User: The target is tumor necrosis factor, alpha-induced protein 8-like protein 2 A.

Target sequence: MEAFSSKDMAMQAQKKILSRMASKSVAQMFIDDNSSEVLDELYRVSKEHSGNRAEAQKVVKNMIKIAVKVGVLFRHEKFSAEELSIAQEFRKKLHHGAMTAISFQEVEFTFDKSVMINLLSDCRDLLLKLVEKHLTPKSLDRIRHVFNHYSNPELLTHLYDPQGNLWSNLSKICSGLNRMIEEGKL

Starting nanobody, numbered sequentially: QVQLQESGGGLVQAGGSLRLSCAASGSIDDILAMGWYRQAPGKEREFVAGILLERYAEYADSVKGRFTISRDNAKNTVYLQMNSLKPEDTAVYYCAVAVIDLGGRRISDISAYDYWGQGTQVTVSS

A model of the two together, with the target as the first chain:
Amino acid sequence: MEAFSSKDMAMQAQKKILSRMASKSVAQMFIDDNSSEVLDELYRVSKEHSGNRAEAQKVVKNMIKIAVKVGVLFRHEKFSAEELSIAQEFRKKLHHGAMTAISFQEVEFTFDKSVMINLLSDCRDLLLKLVEKHLTPKSLDRIRHVFNHYSNPELLTHLYDPQGNLWSNLSKICSGLNRMIEEGKL
Amino acid sequence: QVQLQESGGGLVQAGGSLRLSCAASGSIDDILAMGWYRQAPGKEREFVAGILLERYAEYADSVKGRFTISRDNAKNTVYLQMNSLKPEDTAVYYCAVAVIDLGGRRISDISAYDYWGQGTQVTVSS
């Protein structure tokens, strides 16, 4: 595969399902263009750091599966008032994490991997708390898998090395995160 | 690539009970909803019961209080317990699954489902 695209991956899986239905608009409801760009770069980071294409694809697939299930729960109003408060806290922590990730690249000598690990762990724990009464243990394991994968200290050190081969990928991730913040999505 | 196999249909006297099963195999980790539909001769296929994300059941008004949908979380098998059966419950019963985002559609919307089983006949004699 010459290039990876999370939008293409989601659409390819859906094409097998939807080939009998002949509708591309359903597939595009899962991933917008900005989210797809960030997921693509997260895939490339995972692949380049680990050298394991199958693992990198699995991490991205798990992110998509989690997002779909959380979206279904939200749209069908399955969250209690307490859980909606946890969802707001999760969104705030994710926003803070995104702003911190951007700032660590923009401002020289500020990167602190322990700060990133703690922010990612907090997001993971909030998301688990939000969905623990609604989803199966397999889905909870997918959440842990995704967040633990990107909380890896060696991955974060590699990612934030200005002289490393992942710096341009980080720049594209941060650009995508910033656009999502500007659009009110984060 | 989800495959569905229904079982448990048959002939039963009015007032009796049947339990339908639908075993899902293949890419079963992705299932967002499972449902039962039925089709009597000369009629359109209609919603009977459905379960969202293995937890949230919905029922057609005509079967509420008589039918119970449940799922075995370990097996990806959905069950329809049918009690107090009436002759008007006579139909072919179809299992269906949704694996793609429902797109805001309710689980009672037939267009929400991506895969269908072959059906099992339920006949209720008076």

All structures and outcomes here come from computed predictions, not from measurements.

How does the nanobody mutant D101T/R105G fare against the starting design? In CDR3, D101 forms a salt bridge with target R75, and R105's backbone hydrogen-bonds to target H76.

Model: It is predicted to fare better and becomes the current lead. The binder shifts: T101 rests against target V68, G105 only grazes R75 and H76, and binder L102 gains contact with V72. Added hydrophobic contact may help, but neither substitution can be credited alone.

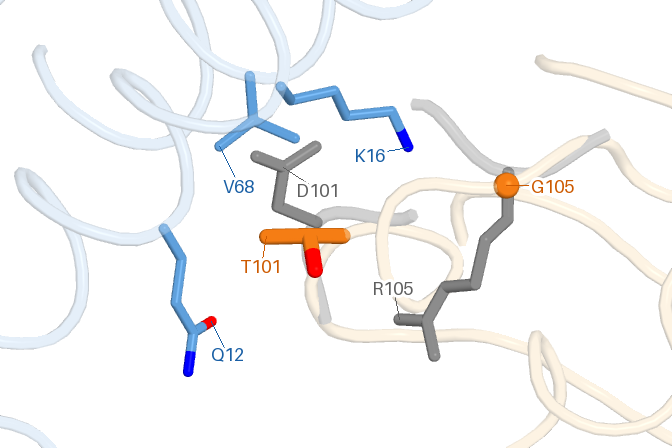
D101T/R105G near target Q12, K16 and V68, with old side chains gray, new ones orange and target residues blue. Dashes in these pictures mark polar contacts in a single prediction; the text counts only contacts that most of the models share.

User: Up, down or flat: binding after R55T? In CDR2, R55 hydrogen-bonds to the backbone of target K133 and lies against H134.

Model: Sharply down, in the prediction. T55 hardly reaches H134, and binder L32 loses target K69. New salt bridges from binder D29 to K138 and E54 to K69 do not compensate. Threonine is probably too short to reach the loop's backbone.

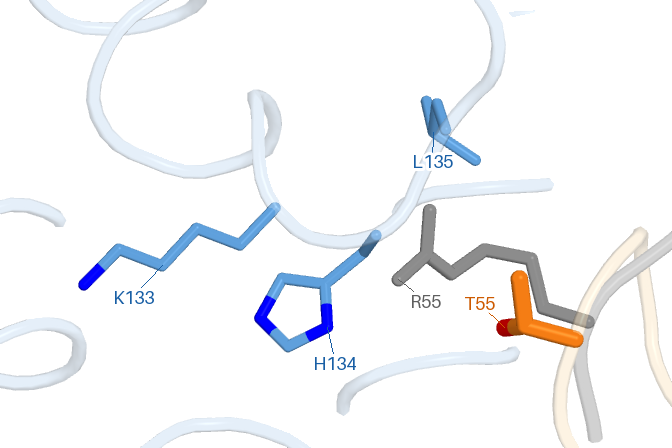
R55T beside target K133, H134 and L135.

User: How would you classify the effect of L102K/R106K on binding? These CDR3 residues touch target V72 and H76, respectively.

Model: Predicted binding is decreased. The binder moves, and neither lysine keeps a steady contact. Lysine may be a poor partner for hydrophobic V72, though either substitution could be responsible.

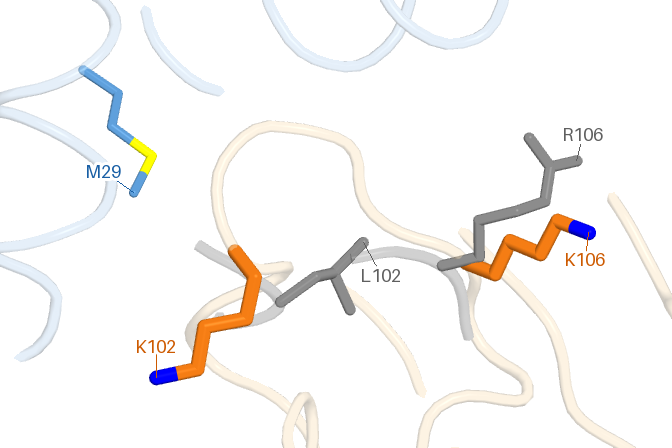
L102K/R106K with target M29.

User: True or false: L52I/Y56F changes binding very little. In CDR2, L52 contacts target V72 and H76, while Y56 leans on K78 and hydrogen-bonds to H134.

Model: False; predicted binding deteriorates greatly, and the binder cannot be placed reliably. Phenylalanine lacks tyrosine's hydrogen-bonding hydroxyl, and isoleucine branches closer to the backbone than leucine. This pair cannot show which matters.

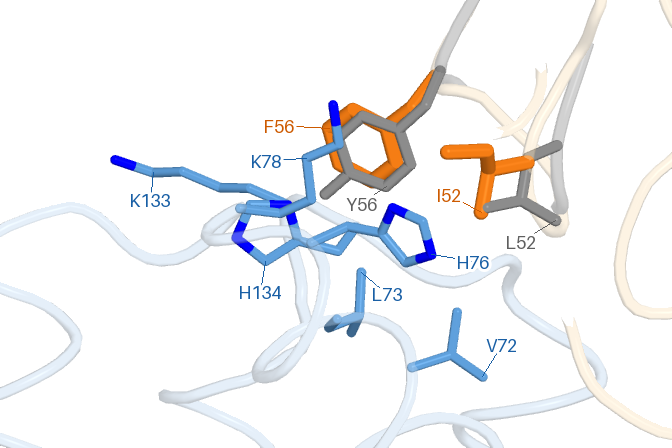
L52I/Y56F among target V72, L73, H76, K78, K133 and H134.

User: Would L53T/G105D mature affinity? L53, in CDR2, nestles among target K69, V72, L73 and L135, while G105 just brushes R75 and H76.

Model: No, it severely erodes predicted affinity, leaving no trustworthy binding geometry. Small, polar threonine plausibly underfills that largely hydrophobic patch, although the new charge at 105 could also contribute.

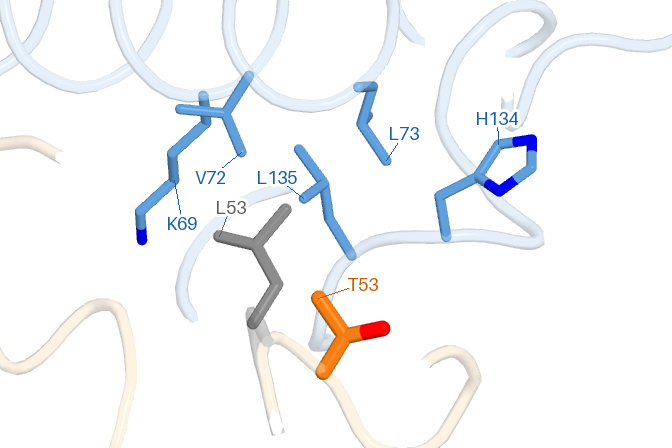
L53T modelled on the current lead's pose, with target K69, V72, L73, H134 and L135.

User: How does D29F/L102N compare with the current lead? D29, in CDR1, forms salt bridges with target K65 and R142, and L102 touches V72.

Model: It is predicted to fare about equally, so the lead stays. In a shifted pose, F29 lies against target I64 and K65, N102 has no lasting partner, and binder L32 loses K69. The new aromatic contact may offset the losses, or those contacts may matter little.

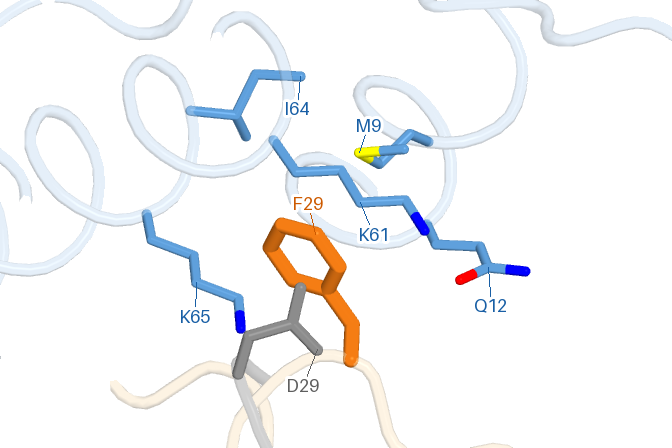
D29F near target M9, Q12, K61, I64 and K65.

User: Does binding go up, go down or stay flat with S111K? S111, in CDR3, has no persistent target contact.

Model: It stays flat in the model, and the substitution is not kept. The pose moves, but K111 finds no regular partner either, which suggests that this position lies outside the working interface.

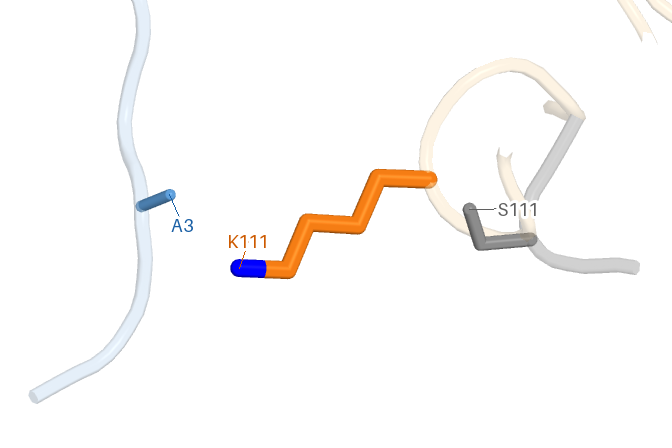
S111K with target A3.

User: Is binding increased, decreased or unchanged by E54D/Y56F? E54, in CDR2, touches target T136, and Y56 engages K78 and H134.

Model: Greatly decreased, by prediction, with no dependable placement of the binder. Both mutants containing Y56F behave this way, pointing to the tyrosine's hydrogen bond to H134. Y56F never appears alone, however, and shortening E54 could hurt too.

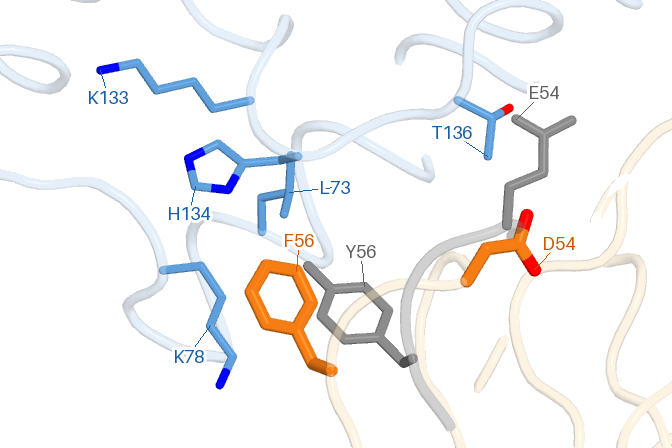
E54D/Y56F near target L73, K78, K133, H134 and T136.

User: True or false: R55G, which removes the side chain contacting target H134 and the K133 backbone, makes little difference.

Model: False; modelled binding deteriorates sharply, and no convincing complex emerges. Together with R55T, this suggests that position 55 needs a long side chain able to donate a hydrogen bond to the target loop.

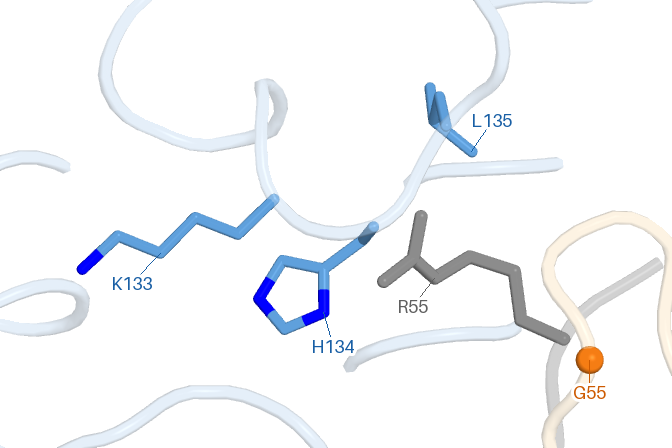
R55G modelled on the current lead's pose, with target K133, H134 and L135.

User: Is D29N/I100M an affinity-maturing change? D29 pairs with target K65 and R142, while I100, in CDR3, only skims V68.

Model: No, predicted affinity stays about level, and the lead is unchanged. N29 makes only glancing contact with target K65, K138 and R142, and M100 still skims V68. As with D29F, the salt bridges from position 29 appear dispensable.

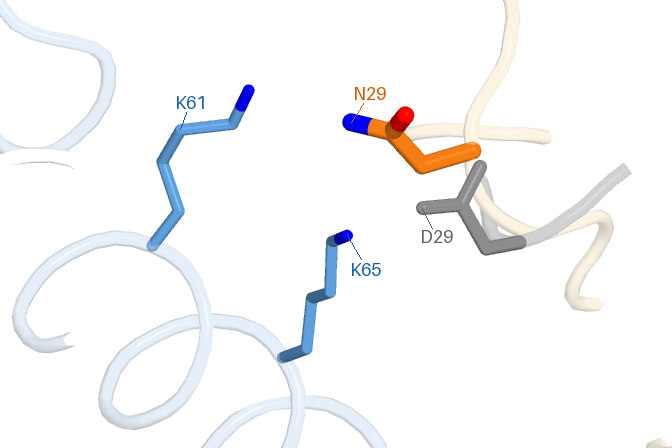
D29N near target K61 and K65.

User: How does L32W/G104E fare? L32, in CDR1, sits against target V68 and K69, and the backbone of G104, in CDR3, hydrogen-bonds to R75.

Model: It is predicted to fare far worse, with the binder's position left uncertain. Tryptophan may be too bulky against the helix, and glutamate may disturb a loop shape that relies on glycine. Their effects cannot be separated.

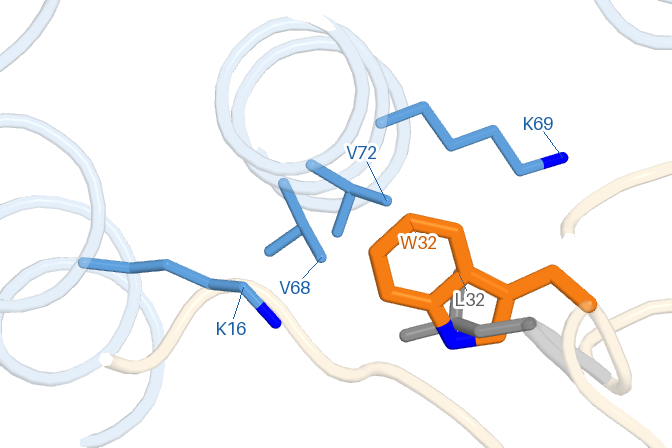
L32W modelled on the current lead's pose, with target K16, V68, K69 and V72.

User: Up, down or flat after L52I/T101D? L52 touches target V72 and H76, and T101 touches V68.

Model: Up, by prediction, making this the current lead, with the original D101 restored and G105 retained. The binder shifts, I52 keeps H76 but not V72, and the backbones of D101 and G105 now hydrogen-bond to target R75. That backbone grip may explain the gain, though neither substitution is isolated. Isoleucine is evidently tolerated here, adding to the suspicion on Y56F.

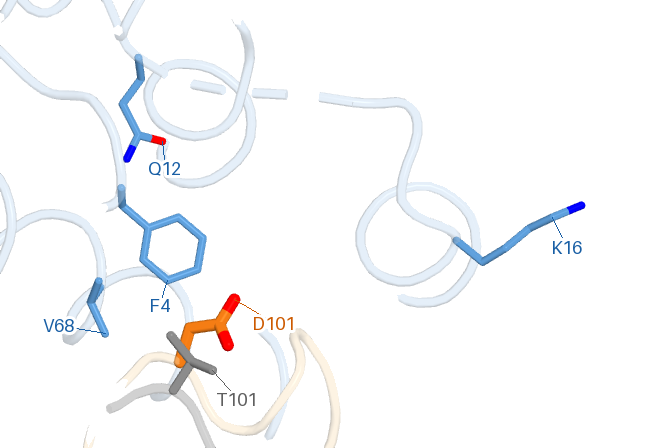
T101D near target F4, Q12, K16 and V68.

User: How would you classify L32M/Y56L? L32 contacts target V68 and K69, while Y56 contacts K78 and hydrogen-bonds to H134.

Model: Expected binding is greatly decreased. The binder adopts a different pose, with M32 against target I17 and K69, and L56 against H76 and K78. Once again the hydrogen bond to H134 is gone, a plausible cause, although L32M may share the blame.

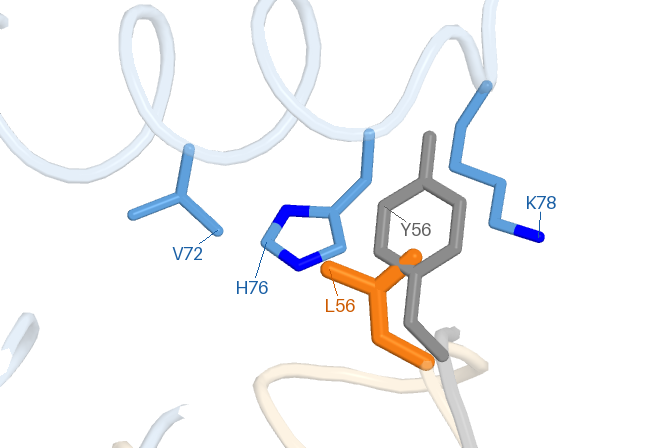
Y56L near target V72, H76 and K78.

User: True or false: G104V leaves binding much the same. G104's backbone hydrogen-bonds to target R75.

Model: False; computed binding falls steeply. The pose shifts and V104 has no stable contact. Binder D101 and G105 also lose their backbone bonds to R75, and L102 leaves V72. Glycine probably permits a loop conformation that branched valine cannot adopt.

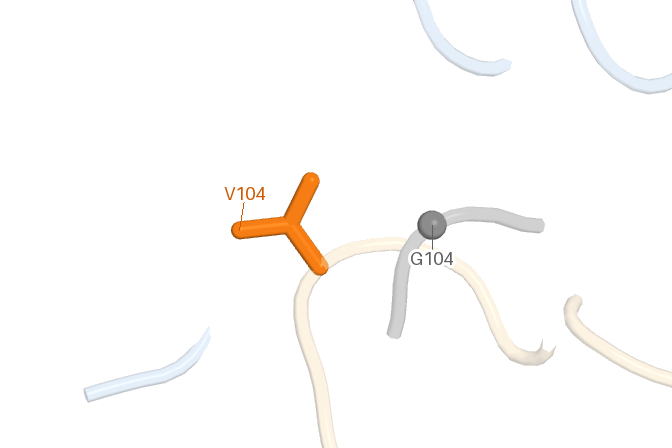
G104V, with no target residue close enough to be drawn.

User: Would R55K mature affinity? In the current lead, R55 lies against target H134 and hydrogen-bonds to its backbone.

Model: No, predicted affinity stays flat, so arginine remains. K55 hydrogen-bonds to the backbone of neighboring K133. Unlike threonine or glycine, lysine is long and positively charged, which seems sufficient to hold this loop.

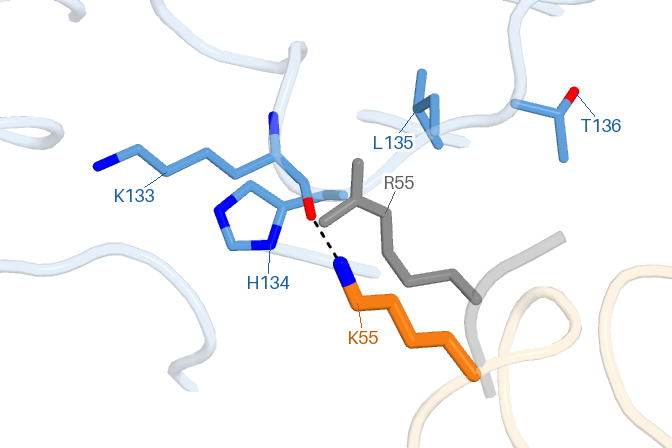
R55K beside target K133, H134, L135 and T136.

User: How does G104R compare with the current lead, where the glycine's backbone bonds to target R75?

Model: It is predicted to fare much worse. The binder shifts, and R104 holds no consistent contact. Binder G105 and R106 lose their hydrogen bonds to R75, and D29 loses its salt bridge to K65. Since valine and arginine both disrupt the loop's contacts, the likely problem is having a side chain here at all.

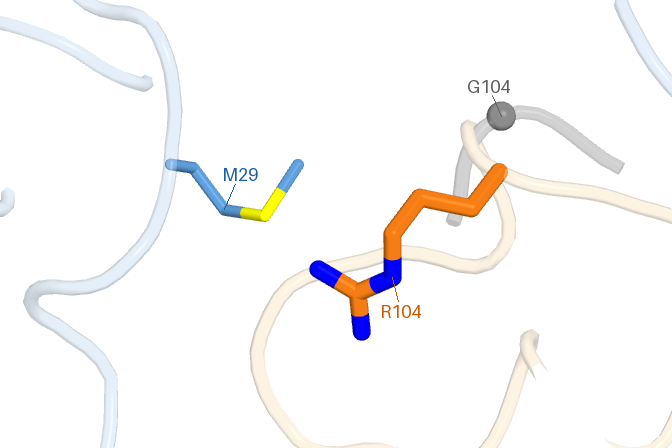
G104R with target M29.

User: Is binding up, down or flat with L102M? L102 rests on target V72.

Model: Up, in the prediction, and this becomes the current lead. M102 keeps V72 and also reaches H76. Methionine's longer, flexible hydrophobic chain probably lets it cover both.

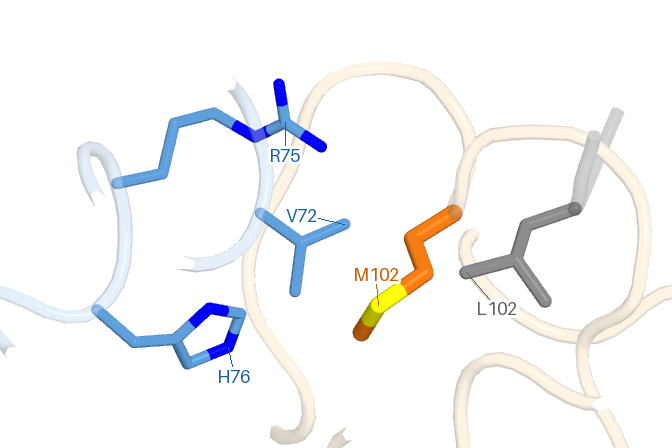
L102M beside target V72, R75 and H76.

User: Which design is best overall, and what does this target want?

Model: The best carries L52I/L102M/R105G relative to the start. It is predicted to bind far better than the starting nanobody, and its interface is modelled with confidence.

Its sequence: QVQLQESGGGLVQAGGSLRLSCAASGSIDDILAMGWYRQAPGKEREFVAGIILERYAEYADSVKGRFTISRDNAKNTVYLQMNSLKPEDTAVYYCAVAVIDMGGGRISDISAYDYWGQGTQVTVSS

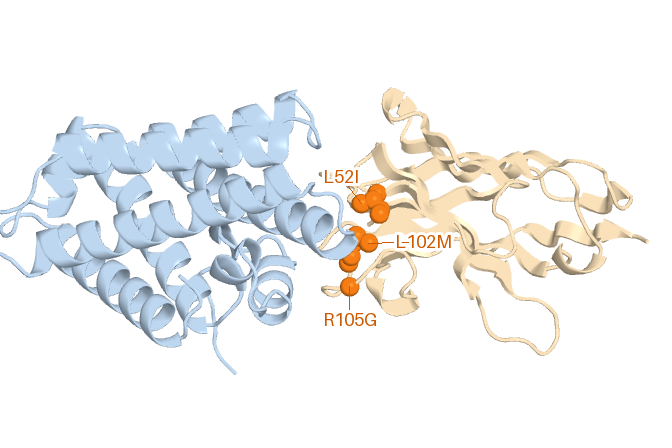
The whole final complex, with the target pale blue, the binder pale orange and side chains that differ from the start as orange spheres.

The predictions favor hydrophobic cover for the target helix from V68 to H76, supplied by binder L32, I52, L53 and M102. Methionine outperforms leucine at 102, while the evidence for the other three comes from paired substitutions.

They also favor a CDR3 that hydrogen-bonds to target R75, through the backbones of D101, G104 and G105 and through R106. Glycine at 104 looks especially important.

In CDR2, position 55 prefers arginine or lysine to reach the backbone at target K133 and H134. Position 56 appears to need tyrosine, which touches K78 and hydrogen-bonds to H134. Binder D29, D30 and E58 add salt bridges to basic target residues, but position 29 seems tolerant, as does the non-contacting 111.

The predictions argue most clearly against short residues at 55 and side chains at 104. With less certainty, they also disfavor replacing Y56 or L32, or putting a small polar residue at 53.